The target was a DUF6894 domain-containing protein from an unclassified Tardiphaga, possibly a single domain of it. Its site combined a helical face, hydrophobic strand residues and an acidic loop.

Target sequence: MPLFYFHLVAARATVLDEDGIRLADREKALAYARDLMDELARSVKTTGSVIVVENDDDGEMFEVPPLGPSH

Starting antibody Fv: VH: QVHLVQSGAEVKKPGASVKVSCKASGYISTTSKLHWVRQAPGQRLEWMGWIRPFVGQTRYSQKFQDRVTITRDTSASTAYMELSSLRSEDTAVYYCALNLGRFIPDGSIIWGQGTMVTVSS VL: DIVMTQSPDSLAVSLGERATINCKSSQNLYSLFFEKSYLAWYQQKPGQPPKLLFYWASTRASGVPDRFSGSGSGTDFTLTISSLQAEDVAVYYCHQYRRSVWTFGGGTKVEIK

Here is the predicted structure of the unmutated complex.
Amino acid sequence: MPLFYFHLVAARATVLDEDGIRLADREKALAYARDLMDELARSVKTTGSVIVVENDDDGEMFEVPPLGPSH
Amino acid sequence: QVHLVQSGAEVKKPGASVKVSCKASGYISTTSKLHWVRQAPGQRLEWMGWIRPFVGQTRYSQKFQDRVTITRDTSASTAYMELSSLRSEDTAVYYCALNLGRFIPDGSIIWGQGTMVTVSS
Amino acid sequence: DIVMTQSPDSLAVSLGERATINCKSSQNLYSLFFEKSYLAWYQQKPGQPPKLLFYWASTRASGVPDRFSGSGSGTDFTLTISSLQAEDVAVYYCHQYRRSVWTFGGGTKVEIK
Repeated sequence: MPLFYFHLVAARATVLDEDGIRLADREKALAYARDLMDELARSVKTTGSVIVVENDDDGEMFEVPPLGPSH
Repeated sequence: QVHLVQSGAEVKKPGASVKVSCKASGYISTTSKLHWVRQAPGQRLEWMGWIRPFVGQTRYSQKFQDRVTITRDTSASTAYMELSSLRSEDTAVYYCALNLGRFIPDGSIIWGQGTMVTVSS
Repeated sequence: DIVMTQSPDSLAVSLGERATINCKSSQNLYSLFFEKSYLAWYQQKPGQPPKLLFYWASTRASGVPDRFSGSGSGTDFTLTISSLQAEDVAVYYCHQYRRSVWTFGGGTKVEIK
């Protein structure tokens, strides 16, 4: 089961995910990232912030932007 | 609102094992972590490890990693902490504590009521 | 691991007087992203689990009386009780959650003088 990391990234700041989480596939990783974005939207401003998902098995990275329509 | 209810007090002999349960009522998000923390009489709180209930992933304190096993039963909404090879210094109150998410806005951490484990020689 | 150091170990304060508890972290707890420090304060009474007072160093948890305040950033933090009440007799702990491995201060026992 692939190991995914979920990093918070903004223009001048990053919060690295130190632990990661094993998820079955990319679709599960995207669902998890959306749950994190929901939390982030409730906690602080999210303007200009994304979650960068890193798949440790193949080194693939992709961004998950804030949920629509705003942000 | 989430509540955590732990199993009852235990008295054990040295060398035995104990398994403490922590049942959650209410919604547990996919991003939650459930921690186990103990407190010996008159001592500070001591972190033992965590589990992600959604997937079963664990991390353990280096001090306890050889003796502790944290598991969960998703159908019962229950986490377990098992400590083996008990010693008298393992006499403590054992707490479960739920971190509701990585970025929870109010920083809420929900604590169980504690489980007293007494190891008598 | 991040070491949390509290002072004093115990504190005797007259009713209605100010109690001040200090906590120092061996590492910087400040998050540039959140613009806050990963520091919580707990109150613990005998036979009870810890009760959250503050998170993000200075953000008041629900139901915590106004006489309590949390301050500080980075490595140095303070919990203040502006006017001690009888029900405030407890042990107080600081807690860092910057890392997934939690560490706690040694506690400060607050008593009525």

Antibody residues are marked HC (heavy chain) or LC (light chain) and numbered sequentially along each chain; unmarked residues belong to the target. All structures and binding effects were computed, and none was tested experimentally.

## Mutant 1

HC R to Q at position 102 was paired with LC F to G at position 34. The arginine formed a salt bridge with D17, hydrogen-bonded to the F6 backbone and touched L36; the phenylalanine contacted L8, L40 and V44. Against the starting design, predicted binding was far worse. No reliable complex emerged, perhaps because a charge pair and a hydrophobic contact were removed together.

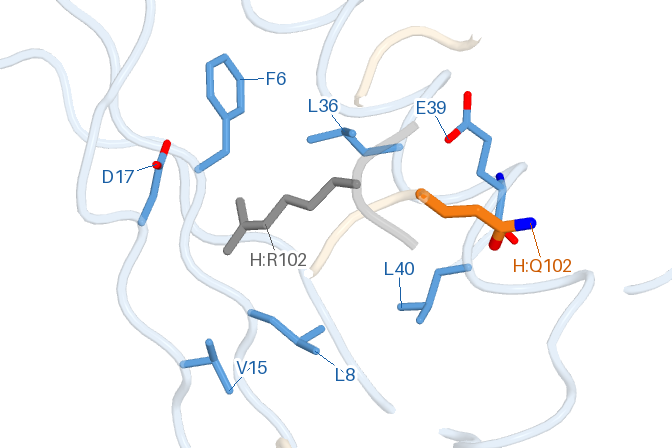
HC R to Q at position 102 near F6, D17 and L36, with the old side chain gray, the new one orange and target residues blue. Each close-up shows one of several predicted models, with close polar atoms joined by dashes; a bond that most other predictions lack is treated as absent in the text.

## Mutant 2

The mutations were HC T to V at position 30, which hydrogen-bonded to D35, and HC I to T at position 104, which had no stable contact. Carrying both, the binder was predicted to be severely impaired. Its placement was uncertain, though valine's lack of a hydroxyl for D35 may have mattered.

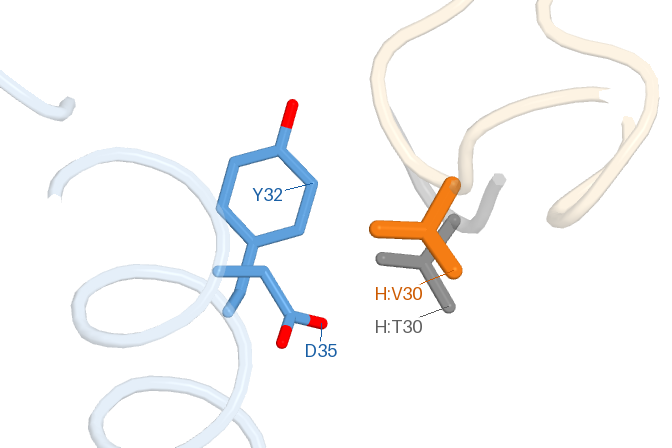
HC T to V at position 30, with Y32 and D35.

## Mutant 3

HC R to K at position 52 accompanied LC S to K at position 100. The arginine touched I21 and hydrogen-bonded to Y32 and the G20 backbone; the serine bonded to E18 and D19. Predicted affinity sank far below the starting design's. No dependable pose was found; despite the nearby acids, lysine may have been too long to replace serine.

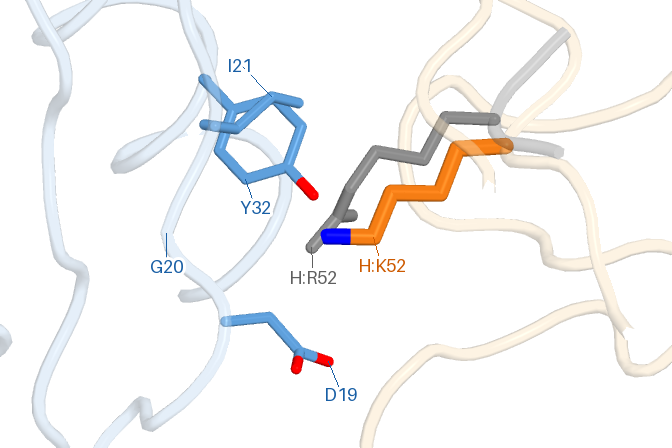
HC R to K at position 52, with G20, I21 and Y32.

## Mutant 4

This mutant had HC T to D at position 30, the D35 partner, and LC F to L at position 33, which covered L8, A10, A13, V15, L40 and S49. Following these mutations, binding was predicted to be much weaker. The pose was unresolved, but aspartate could repel D35, and leucine offers less surface than phenylalanine.

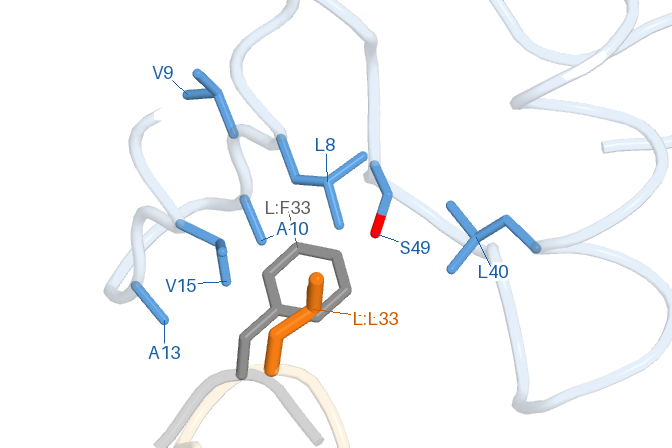
LC F to L at position 33, overlaid on the earlier design's pose, with L8, A10, A13, V15 and L40.

## Mutant 5

HC R to I at position 52 came with HC V to T at position 55. Both original residues touched I21, and the arginine also bonded to G20 and Y32. The mutant was modeled as roughly equivalent to the starting design, which was retained. Both replacements contacted I21, and a new bond from HC Q57 to the R22 backbone may have offset the arginine's lost bonds.

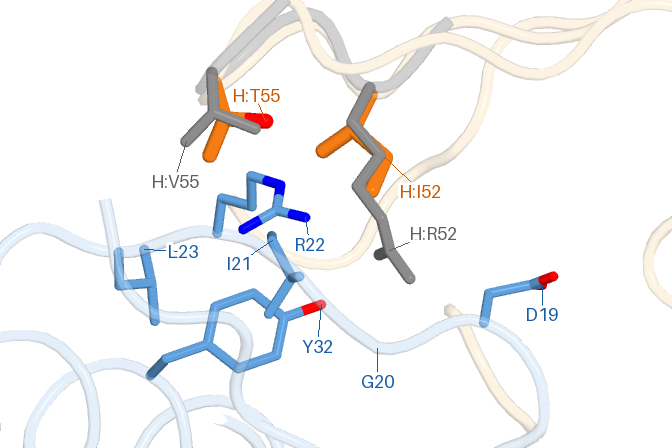
HC R to I at position 52 and V to T at position 55, with G20, I21, R22 and Y32.

## Mutant 6

HC P to G at position 105, which rested on S43, joined LC F to I at position 33, over the strand residues. The prediction was a looser binder than the starting design. Glycine scarcely reached S43, and isoleucine missed L40 and S49, suggesting that the smaller residues covered too little.

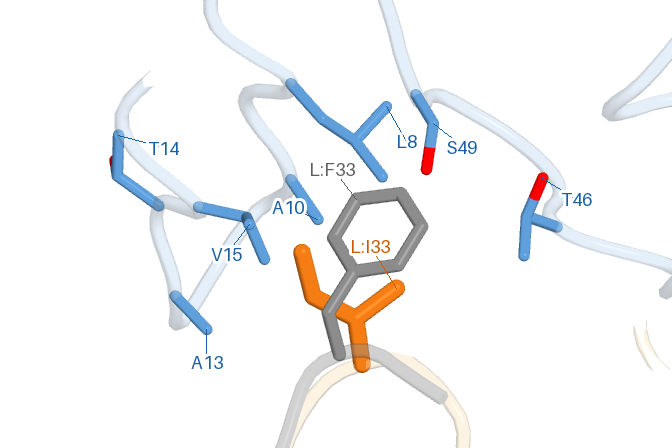
LC F to I at position 33, with L8, A10, A13, V15 and S49.

## Mutant 7

HC F to W at position 103 was combined with LC Y to I at position 38. The phenylalanine contacted L8, L36, E39 and L40, with a backbone bond to E39; the tyrosine grazed V15. Computed binding was worse than the starting design's. Tryptophan kept only L8 and L40, and isoleucine had no stable contact. The larger ring probably fitted poorly, despite new light-chain contacts with V44 and E18.

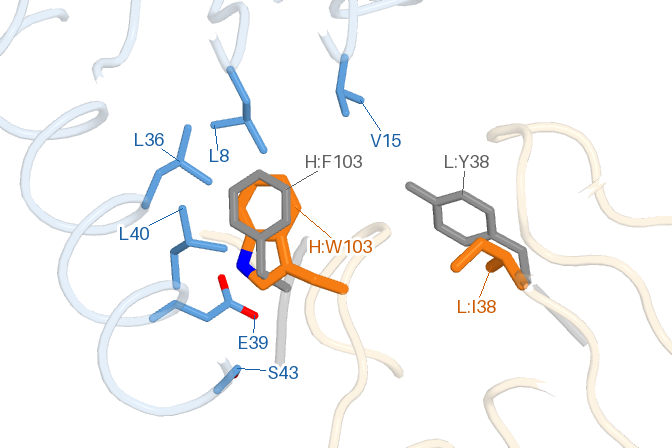
HC F to W at position 103 and LC Y to I at position 38, with L8, V15, L36 and L40.

## Mutant 8

HC F to W at position 103, between strand and helix, was tried with HC T to G at position 31, which touched Y32 and L36 and hydrogen-bonded to E39. With these mutations, predicted binding was impaired relative to the starting design. Glycine hardly met the helix, tryptophan reached V15 but left E39 and L40, and HC T30 lost its D35 bond. The hold on the helix had apparently loosened.

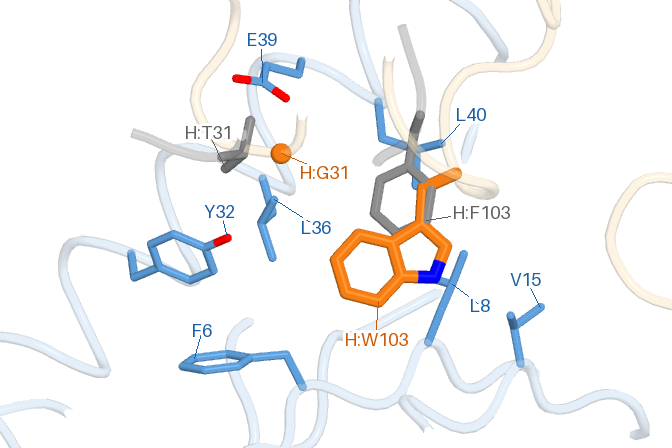
HC F to W at position 103 and T to G at position 31, with L8, Y32, L36 and E39.

## Mutant 9

The mutations were HC V to T at position 55, against I21, and HC I to L at position 104, which lacked a stable contact. Predicted affinity rose above the starting design's, making this the best design so far. Threonine stayed on I21, while leucine now lay against E39. Its different branching may have suited the helix, although neither mutation was tested alone.

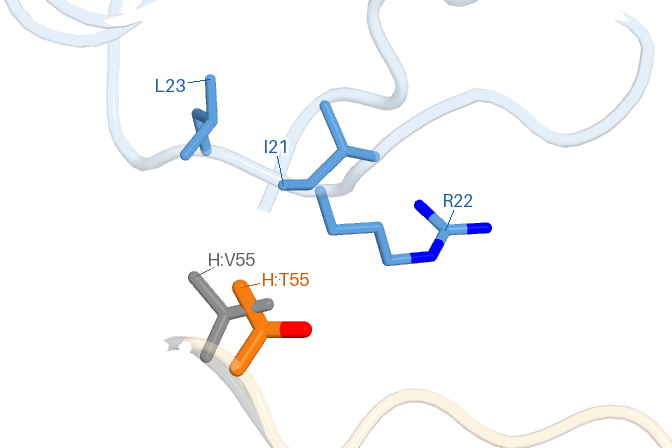
HC V to T at position 55, with I21, R22 and L23.

## Mutant 10

HC S to A at position 108, which had no lasting contact, accompanied LC R to K at position 98, which brushed E18. Afterward, the binder was expected to bind more strongly than mutant 9, and both mutations were kept. The contacts were essentially unchanged and did not explain the gain.

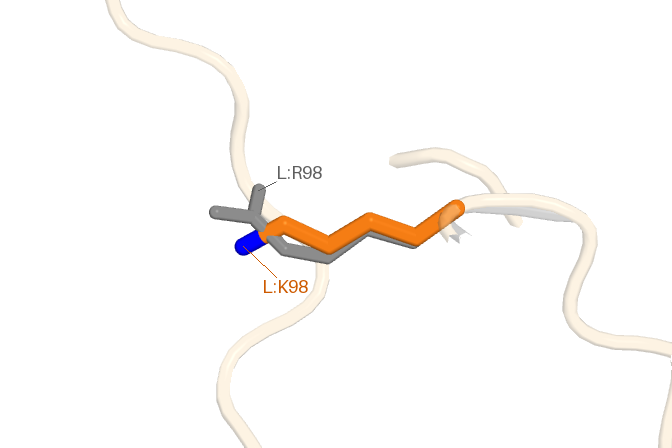
LC R to K at position 98, with no target residue close enough to be drawn.

## Mutant 11

HC T to K at position 30, hydrogen-bonded to D35, came with HC K to R at position 33, salt-bridged to D19. In the model, this was a compromised binder relative to mutant 10. Arginine preserved the bridge, but lysine only skimmed Y32 and D35, so the lost threonine bond was a plausible cost.

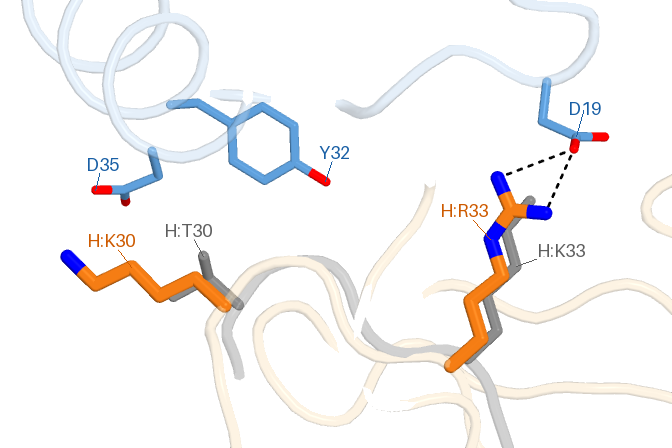
HC T to K at position 30 and K to R at position 33, with D19, Y32 and D35.

## Mutant 12

HC L to Y at position 104, against E39, was paired with LC L to F at position 32, against A13. Binding was predicted to be far looser than for mutant 10. Tyrosine made only glancing contact with E39 and S43, as did phenylalanine with A13. The rigid rings may have been unable to settle where the leucines had.

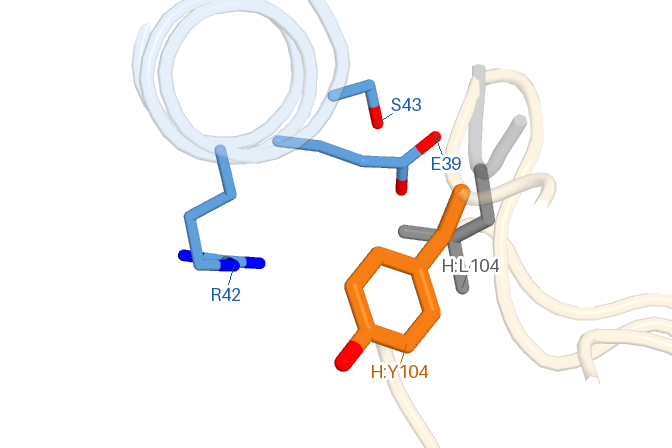
HC L to Y at position 104, with E39, R42 and S43.

## Mutant 13

This mutant combined HC T to M at position 30, the D35 partner, with HC T to F at position 55, beside I21. Against mutant 10, computed binding was worse. Methionine lay on Y32 and D35, and phenylalanine spread across I21, L23 and Y32. The added packing apparently did not compensate for the missing hydrogen bond.

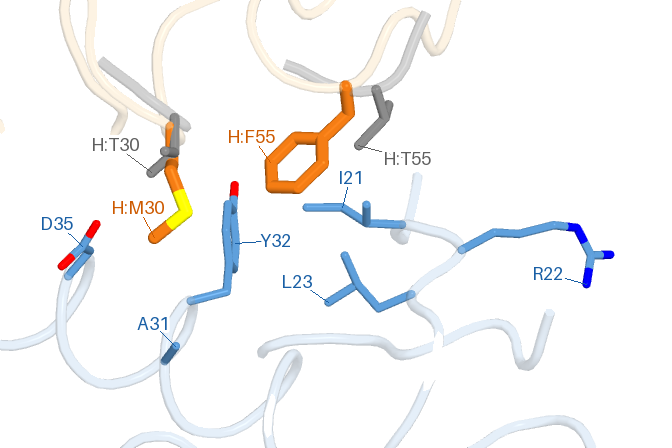
HC T to F at position 55 and T to M at position 30, with I21, L23, Y32 and D35.

## Mutant 14

HC F to M at position 103, on L8, L36 and L40, joined LC F to R at position 33, on L8, A10, A13, V15 and S49. Carrying these, the binder was predicted to be greatly impaired relative to mutant 10. No trustworthy pose resulted; removing both rings and adding a charge probably suited this hydrophobic surface poorly.

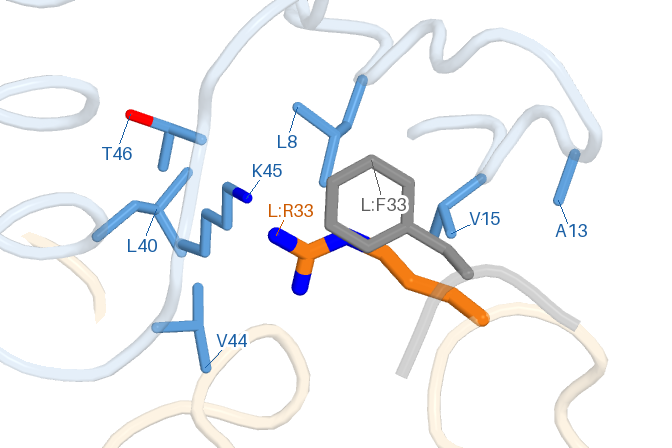
LC F to R at position 33, with L8, A13, V15 and L40.

## Mutant 15

HC R to I at position 52, which contacted G20, I21 and Y32, was combined with LC R to S at position 99, which touched E18. Predicted affinity exceeded that of mutant 10, and this became the best design so far. Isoleucine packed against I21, and HC Q57 again bonded to the R22 backbone. Serine had no stable contact, and HC R59 and LC S100 lost their bonds to E18. Since isoleucine had also appeared in the neutral mutant 5, the gain may have depended on the serine or on mutations kept earlier.

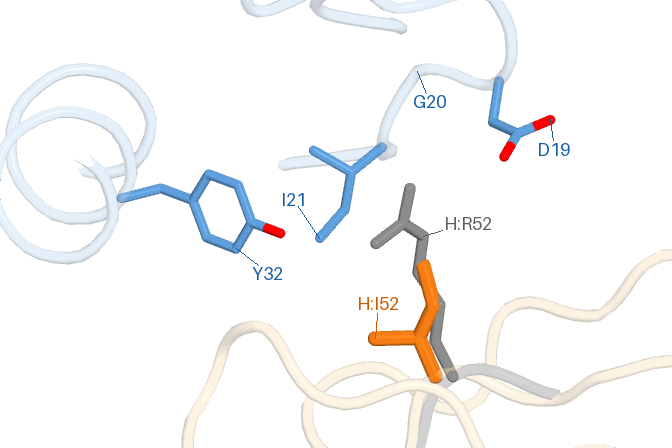
HC R to I at position 52, with G20, I21 and Y32.

## Mutant 16

HC R to K at position 59, salt-bridged to D19, came with LC F to L at position 34, on L8, L40 and V44. Following these mutations, modeled binding was weaker than for mutant 15. Lysine kept the bridge, but leucine only grazed V44, and LC F33 traded A13 and S49 for V44. Reduced hydrophobic coverage was the likelier cause.

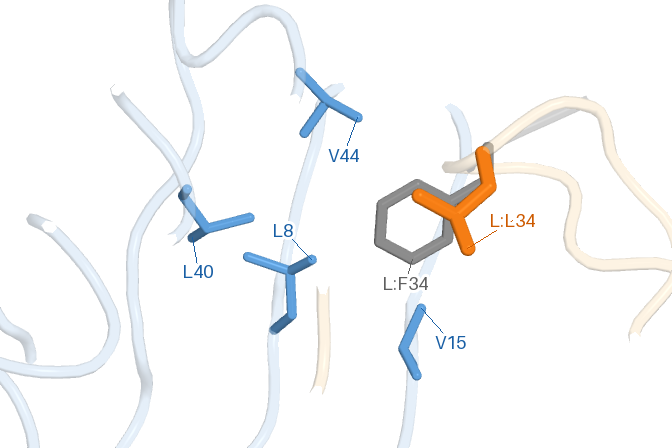
LC F to L at position 34, with L8, L40 and V44.

## The resulting design

Mutant 15 was best overall, with a confidently modeled interface and far better predicted binding than the start. It carried HC I52, T55, L104 and A108, and LC K98 and S99.

Final sequence: VH: QVHLVQSGAEVKKPGASVKVSCKASGYISTTSKLHWVRQAPGQRLEWMGWIIPFTGQTRYSQKFQDRVTITRDTSASTAYMELSSLRSEDTAVYYCALNLGRFLPDGAIIWGQGTMVTVSS VL: DIVMTQSPDSLAVSLGERATINCKSSQNLYSLFFEKSYLAWYQQKPGQPPKLLFYWASTRASGVPDRFSGSGSGTDFTLTISSLQAEDVAVYYCHQYKSSVWTFGGGTKVEIK

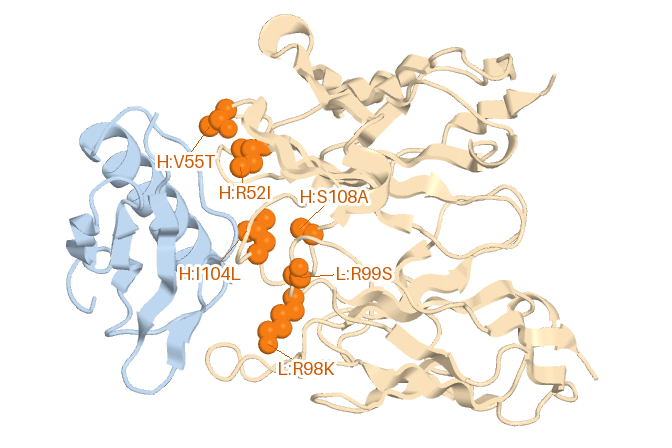
The final complex, with the target pale blue, the binder pale orange and side chains differing from the start as orange spheres.

## What the target favored

Because mutations came in pairs, individual preferences remained inferences. The predictions favored phenylalanines at HC 103, LC 33 and LC 34 over the hydrophobic surface around L8 and L40. Along the helix, they favored threonines at HC 30 and 31 for hydrogen bonds to D35 and E39, leucine at HC 104 and proline at HC 105.

At the acidic loop, the favored design kept HC R102 against D17, positive charges at HC 33 and 59 for D19, and a small polar residue at LC 100. Compact side chains at HC 52 and 55 sufficed for I21, and bonds to E18 appeared dispensable. The predictions argued against replacing the phenylalanines, removing the hydroxyl at HC 30, or introducing aromatic rings at HC 55, HC 104 and LC 32.